Designing an antibody against the tail terminator

A phenylalanine near the end of the tail terminator protein offers an antibody an oily ring beside a cluster of acidic side chains. Here an antibody's variable domains, VH and VL, are altered step by step against that site. All structures and outcomes below are a model's predictions, plausible but untested by experiment.

The target sequence: MTDIKARERSAERKEFLGALLTTAIEGGVNYWAQVVEYKWDCDEPYAVLVDCEEAEEDEPERLLVDLDVIARGINKIASGEVGFYNMGYEGDSNTRMLVLNRTNGTDDRLGDYDALDADAVVQVGLFGEIVFG

The starting antibody: VH: QVQLQQSGPRLVRPSQTLSLTCAISGDSITRGRRAWSWIRQSPSRGLEWLGRTTVGNRQRNYYAVSVKSRITVNPDTSRNQFTLQLNSVTPEDTALYYCAREKLRPYDHYYIDYWGQGTLVTVSS VL: QSALTQPASVSGSPGQSITISCTGTSSDIGYYDSVSWYQQHPDKAPKVLLYDVSKRASGVSSRFSGSKSGNTASLTISGLQAEDQADYHCSSSSGDNLWVFGGGTKLTVL

Here is the predicted structure of the unmutated complex.
Amino acid sequence: MTDIKARERSAERKEFLGALLTTAIEGGVNYWAQVVEYKWDCDEPYAVLVDCEEAEEDEPERLLVDLDVIARGINKIASGEVGFYNMGYEGDSNTRMLVLNRTNGTDDRLGDYDALDADAVVQVGLFGEIVFG
Amino acid sequence: QVQLQQSGPRLVRPSQTLSLTCAISGDSITRGRRAWSWIRQSPSRGLEWLGRTTVGNRQRNYYAVSVKSRITVNPDTSRNQFTLQLNSVTPEDTALYYCAREKLRPYDHYYIDYWGQGTLVTVSS
Amino acid sequence: QSALTQPASVSGSPGQSITISCTGTSSDIGYYDSVSWYQQHPDKAPKVLLYDVSKRASGVSSRFSGSKSGNTASLTISGLQAEDQADYHCSSSSGDNLWVFGGGTKLTVL
């Protein structure tokens, strides 16, 4: 067990991570996950997902997606730890996400993110890799 | 109900390739959050994880360092099965071989939730 | 790869509680909550009892429980029954997705 203080995030960082979360939950994850709880309009947005392949089980695992999950996912993609490709954009997808991550989305000259990117962020944050899609 | 059914020869001569097949019923090899692995068991070394394959967004394989140069684990999605090939076997490879399904947990670790019935493979001349 | 250390054997009488230890390092058991436990009867394949240190697999009796303190994980079997006589294996993932297994513990029910 570790007792680690949460880093305080700037309002700009929270807004960027929150937008990724809402984009993923509202448009990106529904092909593999059922959203069973969702709070978006608050200081600490989150969702609880259930894997569609487990949704009819007696006690399906509940997967928490909060700003920490989003941060973990985009940081791993941005660093290149997890390879990623979105054919909807030209160029290297990891580099595009690095630029967006460093600038909280304000530098989109390589392209903004879409629901497919946001889904990848959720999956990498939860599982360390892109599992579905 | 998920079941893993193993098949393959039980006697293999030194320097040959050990090949085993694991057929999956009650699940699909293409479903997410699962990995398909081989483990072996011997009295001297106990349980020994050999390697895994995942079939999803892209196929990924991981192999134990001890066998990395000799092992291949291949999925066959059309037959819903996966195979072990272990090249250049010696008597040290004599063991009870299991195929297994691994389930992916949050924060990127696995546990084995289903095991095959086991195949005792003897490597002997 | 380092092995996890388990006692070679333990014994108990019906109705008693027993505990099987599984000791690793700070880089496996200490750092991660990825310990799983498997029961193996003679001439049978292992089957999962616990994962994530303390979560019971589907269909596993509440007599089986798990915990971790520092670098040692523990499996506790309460209300010991004759059918609990088996080998018990612990395992843990490292941060590089490689498995570490214990040497196994033979439980004898007296």

Numbering runs sequentially along each chain. Antibody residues are marked VH or VL, and unmarked residues belong to the target.

That ring is Phe127. At the start, VH Leu104 rests against it, while VH Arg33 touches both Phe127 and Phe132 and forms salt bridges (pairings of opposite charges) with Asp51, Glu54 and Glu61. Each step modifies the parent sequence, meaning the best design so far.

What happens on changing VH Arg33 to Val and VH Asn57 to Phe?

Result: Predicted affinity is far lower, and the parent sequence stays. Valine cannot reproduce the arginine's salt bridges, and a phenylalanine side chain cannot hydrogen-bond to the Gly133 backbone as asparagine can. The model finds no reliable placement for this variant, and either substitution could be responsible.

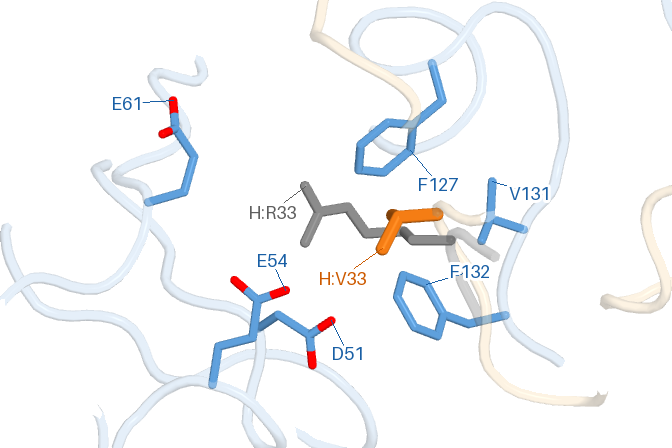
VH Arg33 to Val, with the old side chain gray, the new one orange, and target Asp51, Glu54, Glu61, Phe127 and Phe132 blue. Throughout, dashed lines are the polar contacts of just the one model drawn; the text goes by what most predictions agree on, which may be fewer bonds.

What about VH Arg31 to His, VH Gly32 to Trp, VH Arg33 to Val and VH Arg105 to Ser?

Result: This variant comes out far behind in the prediction. The replaced arginines pair with Glu53, Asp51, Glu54 and Glu61 in the parent sequence, so lost positive charge is a plausible cause. Tryptophan also adds bulk where glycine only grazes the target, but no dependable structure emerges to separate these effects.

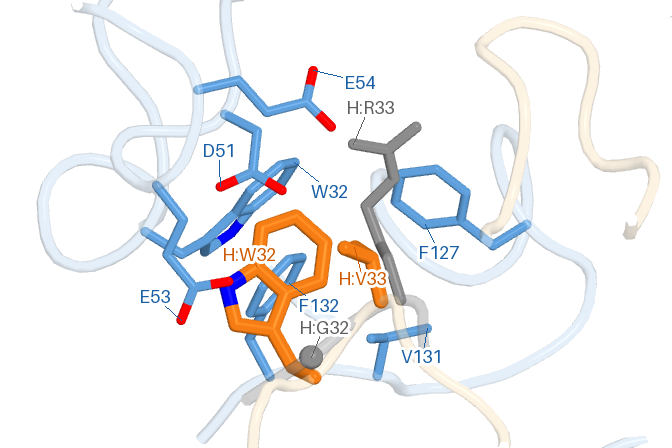
VH Arg33 to Val and VH Gly32 to Trp, laid onto the earlier pose near target Asp51, Glu53, Glu54 and Phe132.

How does VH Leu104 to His fare?

Result: By the model, it is less likely to bind. Leucine gives Phe127 a nonpolar partner, and the more polar histidine probably suits that ring less well, although its own contacts are uncertain. Leucine stays.

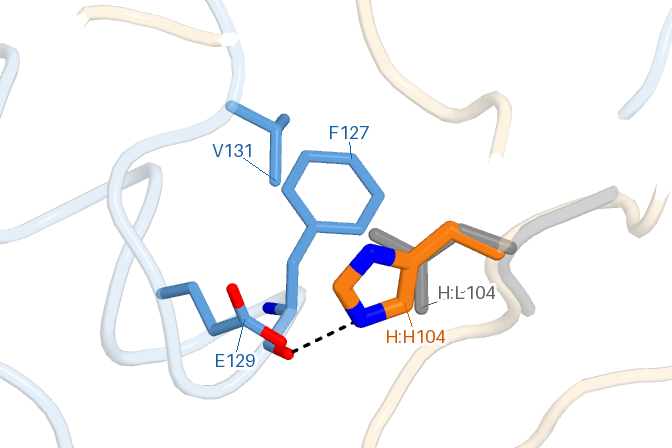
VH Leu104 to His beside target Phe127, Glu129 and Val131.

What does VH Arg60 to Asn do?

Result: Predicted affinity is about level, and the parent sequence is retained. The arginine only brushes Glu129, and asparagine makes no lasting contact, so there seems to be little to lose here.

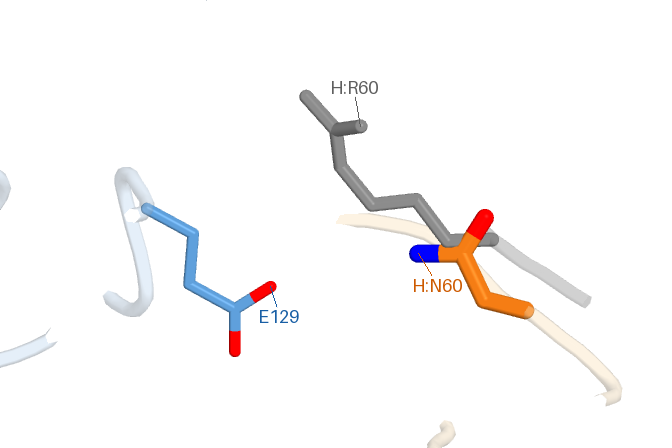
VH Arg60 to Asn near target Glu129.

What follows from VH Tyr107 to Leu with VH Asp108 to Asn?

Result: The prediction is roughly a tie, and neither substitution is kept. Leucine preserves tyrosine's contact with Arg72 and its backbone hydrogen bond to Leu126, which needs no particular side chain. Asparagine gives up aspartate's salt bridge to Lys76, while VH Arg60 gains one to Glu129, perhaps compensating.

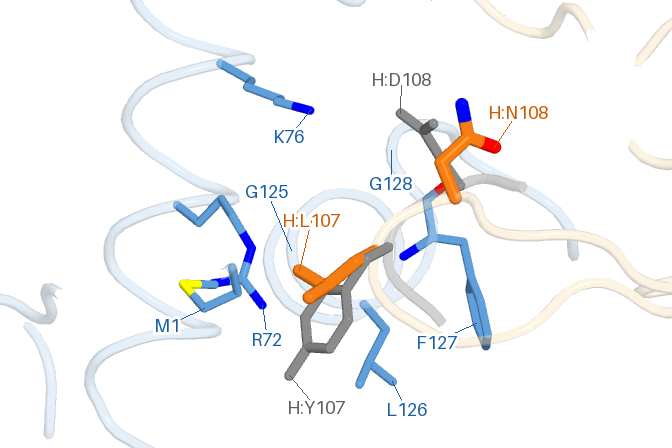
VH Tyr107 to Leu and VH Asp108 to Asn with target Arg72, Lys76, Leu126 and Gly128.

What is the effect of VH Arg33 to Tyr alone?

Result: The antibody is much less likely to bind, by the model, which cannot settle on a complex. Tyrosine could in principle lie against Phe127 and Phe132, but it has no positive charge for Asp51, Glu54 and Glu61. Arginine stays, and its value probably lies in serving both kinds of neighbour.

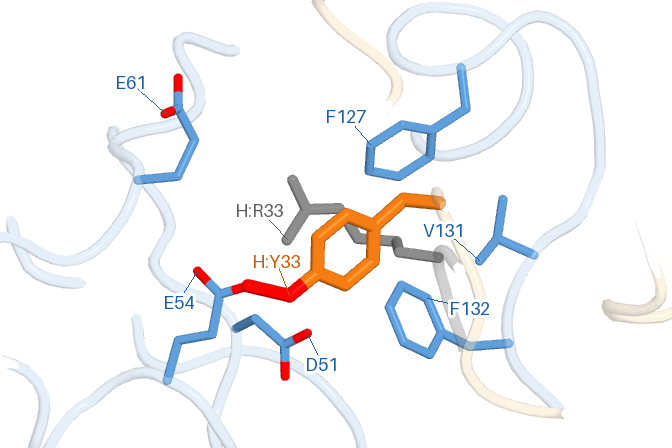
VH Arg33 to Tyr among target Asp51, Glu54, Glu61, Phe127 and Phe132.

How do VH Gly32 to Ala and VH Lys103 to Arg perform together?

Result: The pair comes out ahead in the prediction and enters the parent sequence. Alanine's methyl group sits against Phe132, which glycine scarcely reaches, and arginine keeps lysine's salt bridge to Glu54. Elsewhere, VH Asn57 gains a hydrogen bond to the Ile130 backbone and VH Arg60 pairs with Glu129, while VH Asp108 loses Lys76. A snugger fit may help, but neither substitution is tested alone.

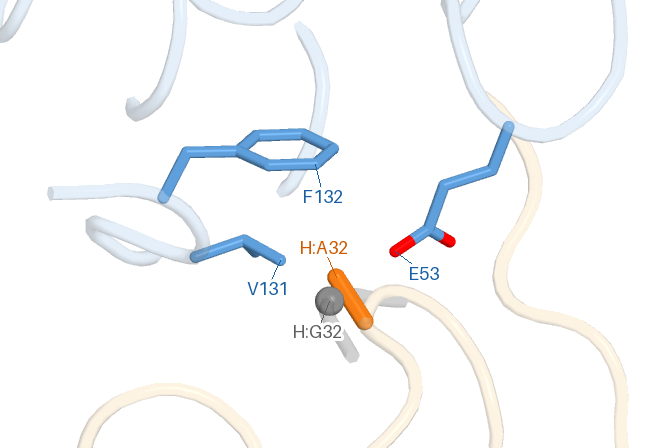
VH Gly32 to Ala beside target Glu53, Val131 and Phe132.

What comes of VH Asn57 to Gly plus VH Leu104 to Ser?

Result: Predicted affinity drops sharply, and both are discarded. In the parent sequence, the asparagine meets Ile130 and Val131, and the leucine covers Phe127. The smaller replacements probably leave these surfaces bare, though the variant's position is too uncertain to confirm it.

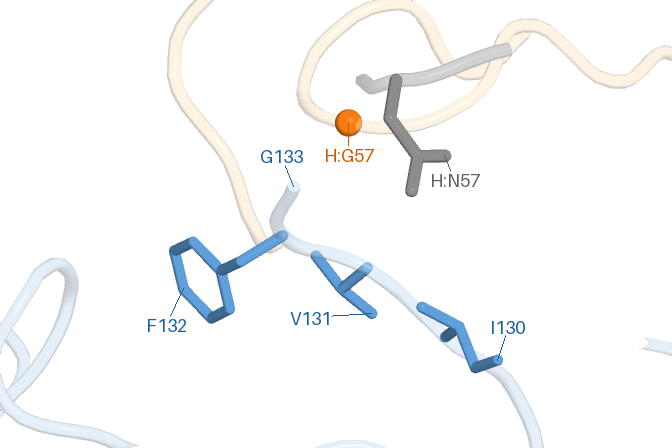
VH Asn57 to Gly alongside target Ile130, Val131, Phe132 and Gly133.

What if the step combines VH Arg33 to Lys, VH Asn57 to Ser, VH Leu104 to Phe and VH Arg105 to Ser?

Result: The prediction puts it far behind, with no trustworthy arrangement on the target. Lysine stays positive and phenylalanine stays nonpolar, but both change shape beside Phe127. The serines shorten side chains that meet Ile130 and Glu61. Any of these could contribute, and none is kept.

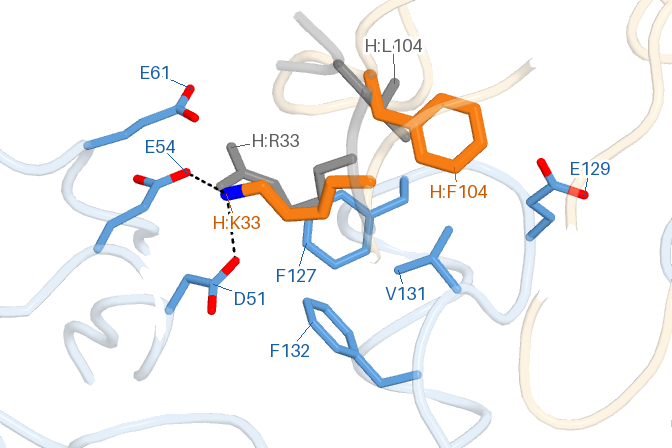
VH Arg33 to Lys and VH Leu104 to Phe with target Asp51, Glu54, Glu61 and Phe127.

And VH Arg31 to Asn, VH Ala32 to Val, VH Arg34 to Lys and VH Arg105 to Tyr?

Result: Binding is far less likely, by the model, so the parent sequence stands. The arginines pair with Glu53, Glu54 and Glu61 respectively, and among their replacements only lysine is charged. Valine might also crowd Phe132. Without a credible complex, both explanations remain guesses.

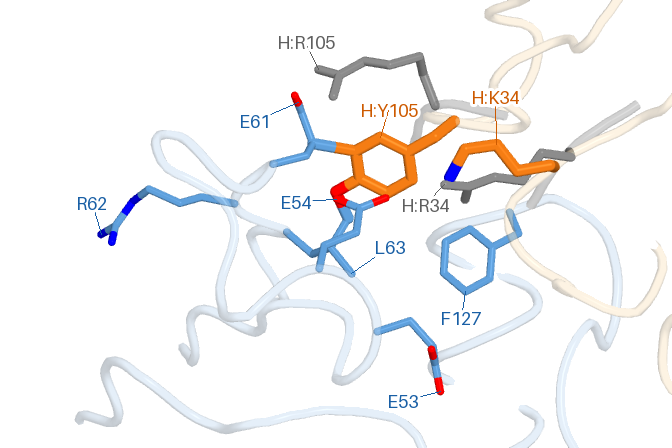
VH Arg105 to Tyr and VH Arg34 to Lys near target Glu53, Glu54, Glu61 and Leu63.

Where does VH Asp108 to Pro lead?

Result: Predicted affinity is lower, and the variant is set aside. In the current parent sequence, aspartate forms a salt bridge with Arg72 and a hydrogen bond to the Gly128 backbone. Proline instead leans against Phe127 and Gly128, apparently too little compensation in this setting.

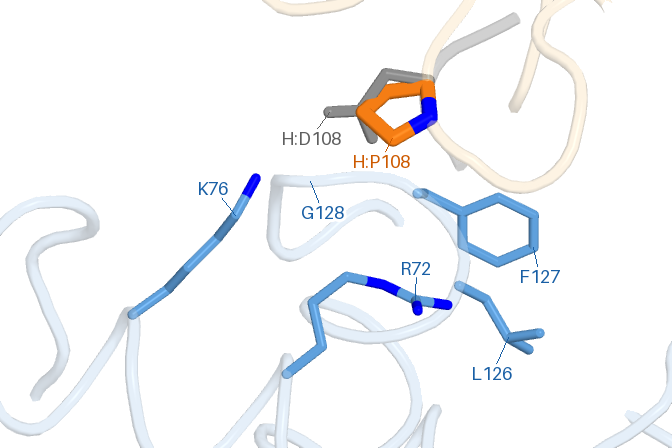
VH Asp108 to Pro with target Arg72, Lys76, Phe127 and Gly128.

What happens with VH Arg105 to Met, VH Asp108 to Pro, VL Ser93 to Asp and VL Trp99 to Leu?

Result: Predicted affinity is higher, and this becomes the parent sequence. Methionine still touches Glu61 but cannot form a salt bridge, and proline meets Phe127. Glu61 also loses its pairing with VH Arg33 and takes up VL Lys55, despite the like charge of VL Asp52 nearby.

Neither substituted VL position contacts the target steadily, before or after. Since the proline alone falls behind, the gain presumably depends on its companions, but the contacts do not reveal how.

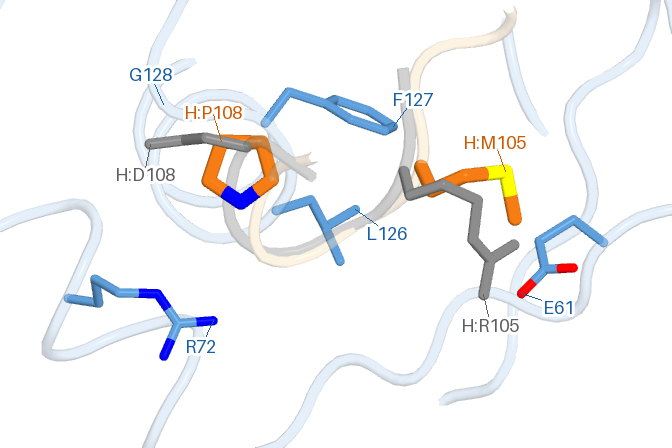
VH Asp108 to Pro and VH Arg105 to Met near target Glu61, Arg72 and Phe127.

How about VH Tyr107 to Gly?

Result: Glycine comes out ahead in the prediction and is carried forward. The contact with Arg72 disappears, while the backbone hydrogen bond to Leu126 survives. No new contact explains the gain. Glycine's flexibility may help the loop bend between VH Pro106 and the newly added VH Pro108.

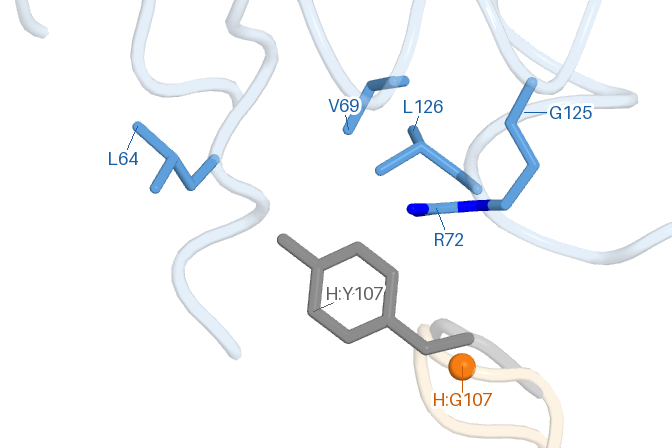
VH Tyr107 to Gly beside target Arg72, Gly125 and Leu126.

What do VH Ala32 to Trp and VH Arg103 to Leu bring?

Result: The model makes this variant much less likely to bind, and it is dropped. Tryptophan reaches target Tyr31 and Trp32 as well as Phe132, but leucine loses the arginine's salt bridge to Glu54. VH Arg34 also lets go of Glu54, and VH Arg31 loses its bonds to Glu57 and the Glu53 backbone. The added nonpolar contact seems unable to replace these polar ones.

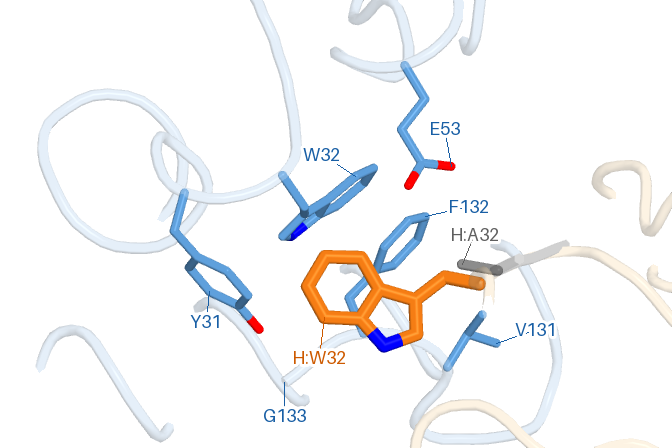
VH Ala32 to Trp with target Tyr31, Trp32, Glu53 and Phe132.

How does the design respond to VH Leu104 to Phe and VH Pro106 to Met?

Result: It falls far behind in the prediction, leaving the parent sequence unchanged. Leucine lies against Phe127 and proline against Leu63, whereas their replacements cannot be placed reliably. A larger ring may fit poorly, or removing proline may loosen the loop.

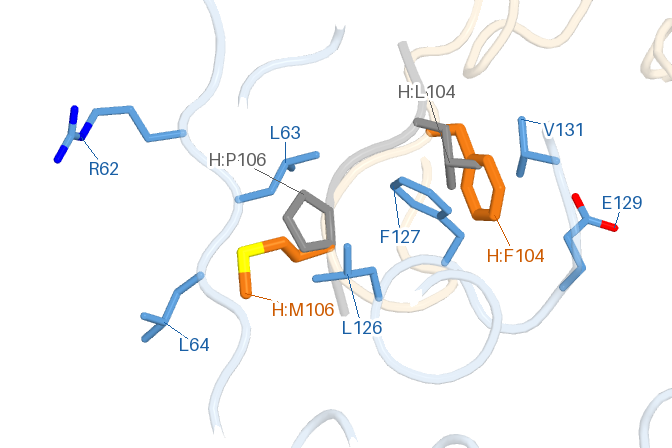
VH Pro106 to Met and VH Leu104 to Phe near target Leu63, Leu126 and Phe127.

The best design overall comes out far ahead of the start in the prediction, with a confidently modelled interface. It carries VH Gly32 to Ala, VH Lys103 to Arg, VH Arg105 to Met, VH Tyr107 to Gly, VH Asp108 to Pro, VL Ser93 to Asp and VL Trp99 to Leu.

Its sequence: VH: QVQLQQSGPRLVRPSQTLSLTCAISGDSITRARRAWSWIRQSPSRGLEWLGRTTVGNRQRNYYAVSVKSRITVNPDTSRNQFTLQLNSVTPEDTALYYCARERLMPGPHYYIDYWGQGTLVTVSS VL: QSALTQPASVSGSPGQSITISCTGTSSDIGYYDSVSWYQQHPDKAPKVLLYDVSKRASGVSSRFSGSKSGNTASLTISGLQAEDQADYHCSSDSGDNLLVFGGGTKLTVL

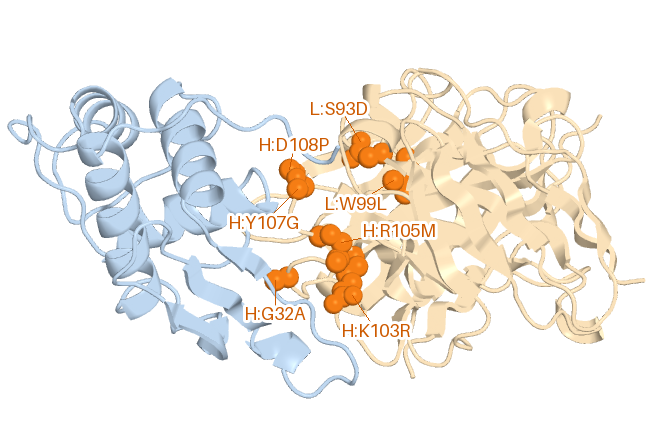
The final complex, with the target pale blue, the antibody pale orange and side chains that differ from the start as orange spheres.

Against this target, the predictions favor positive charge facing the acidic patch. Arginine at VH 33 has the clearest support, joining Asp51 and Glu54 while touching Phe127 and Phe132. Arginines at VH 31, 34 and 103 extend the pairing across Glu53, Glu54 and Glu57, and VL Lys55 serves Glu61.

Beside the aromatic rings, they favor modest nonpolar side chains: leucine at VH 104 and, less certainly, alanine at VH 32. The target's backbone takes hydrogen bonds from VH Asn57 and from the backbone of VH 107, where glycine is preferred to tyrosine between prolines. The predictions argue against stripping charge from the residues facing Glu54, putting polar side chains at VH 104, or introducing VH Pro108 alone. Bulky rings at VH 32 or 104 also look unpromising, though they appear only alongside other substitutions.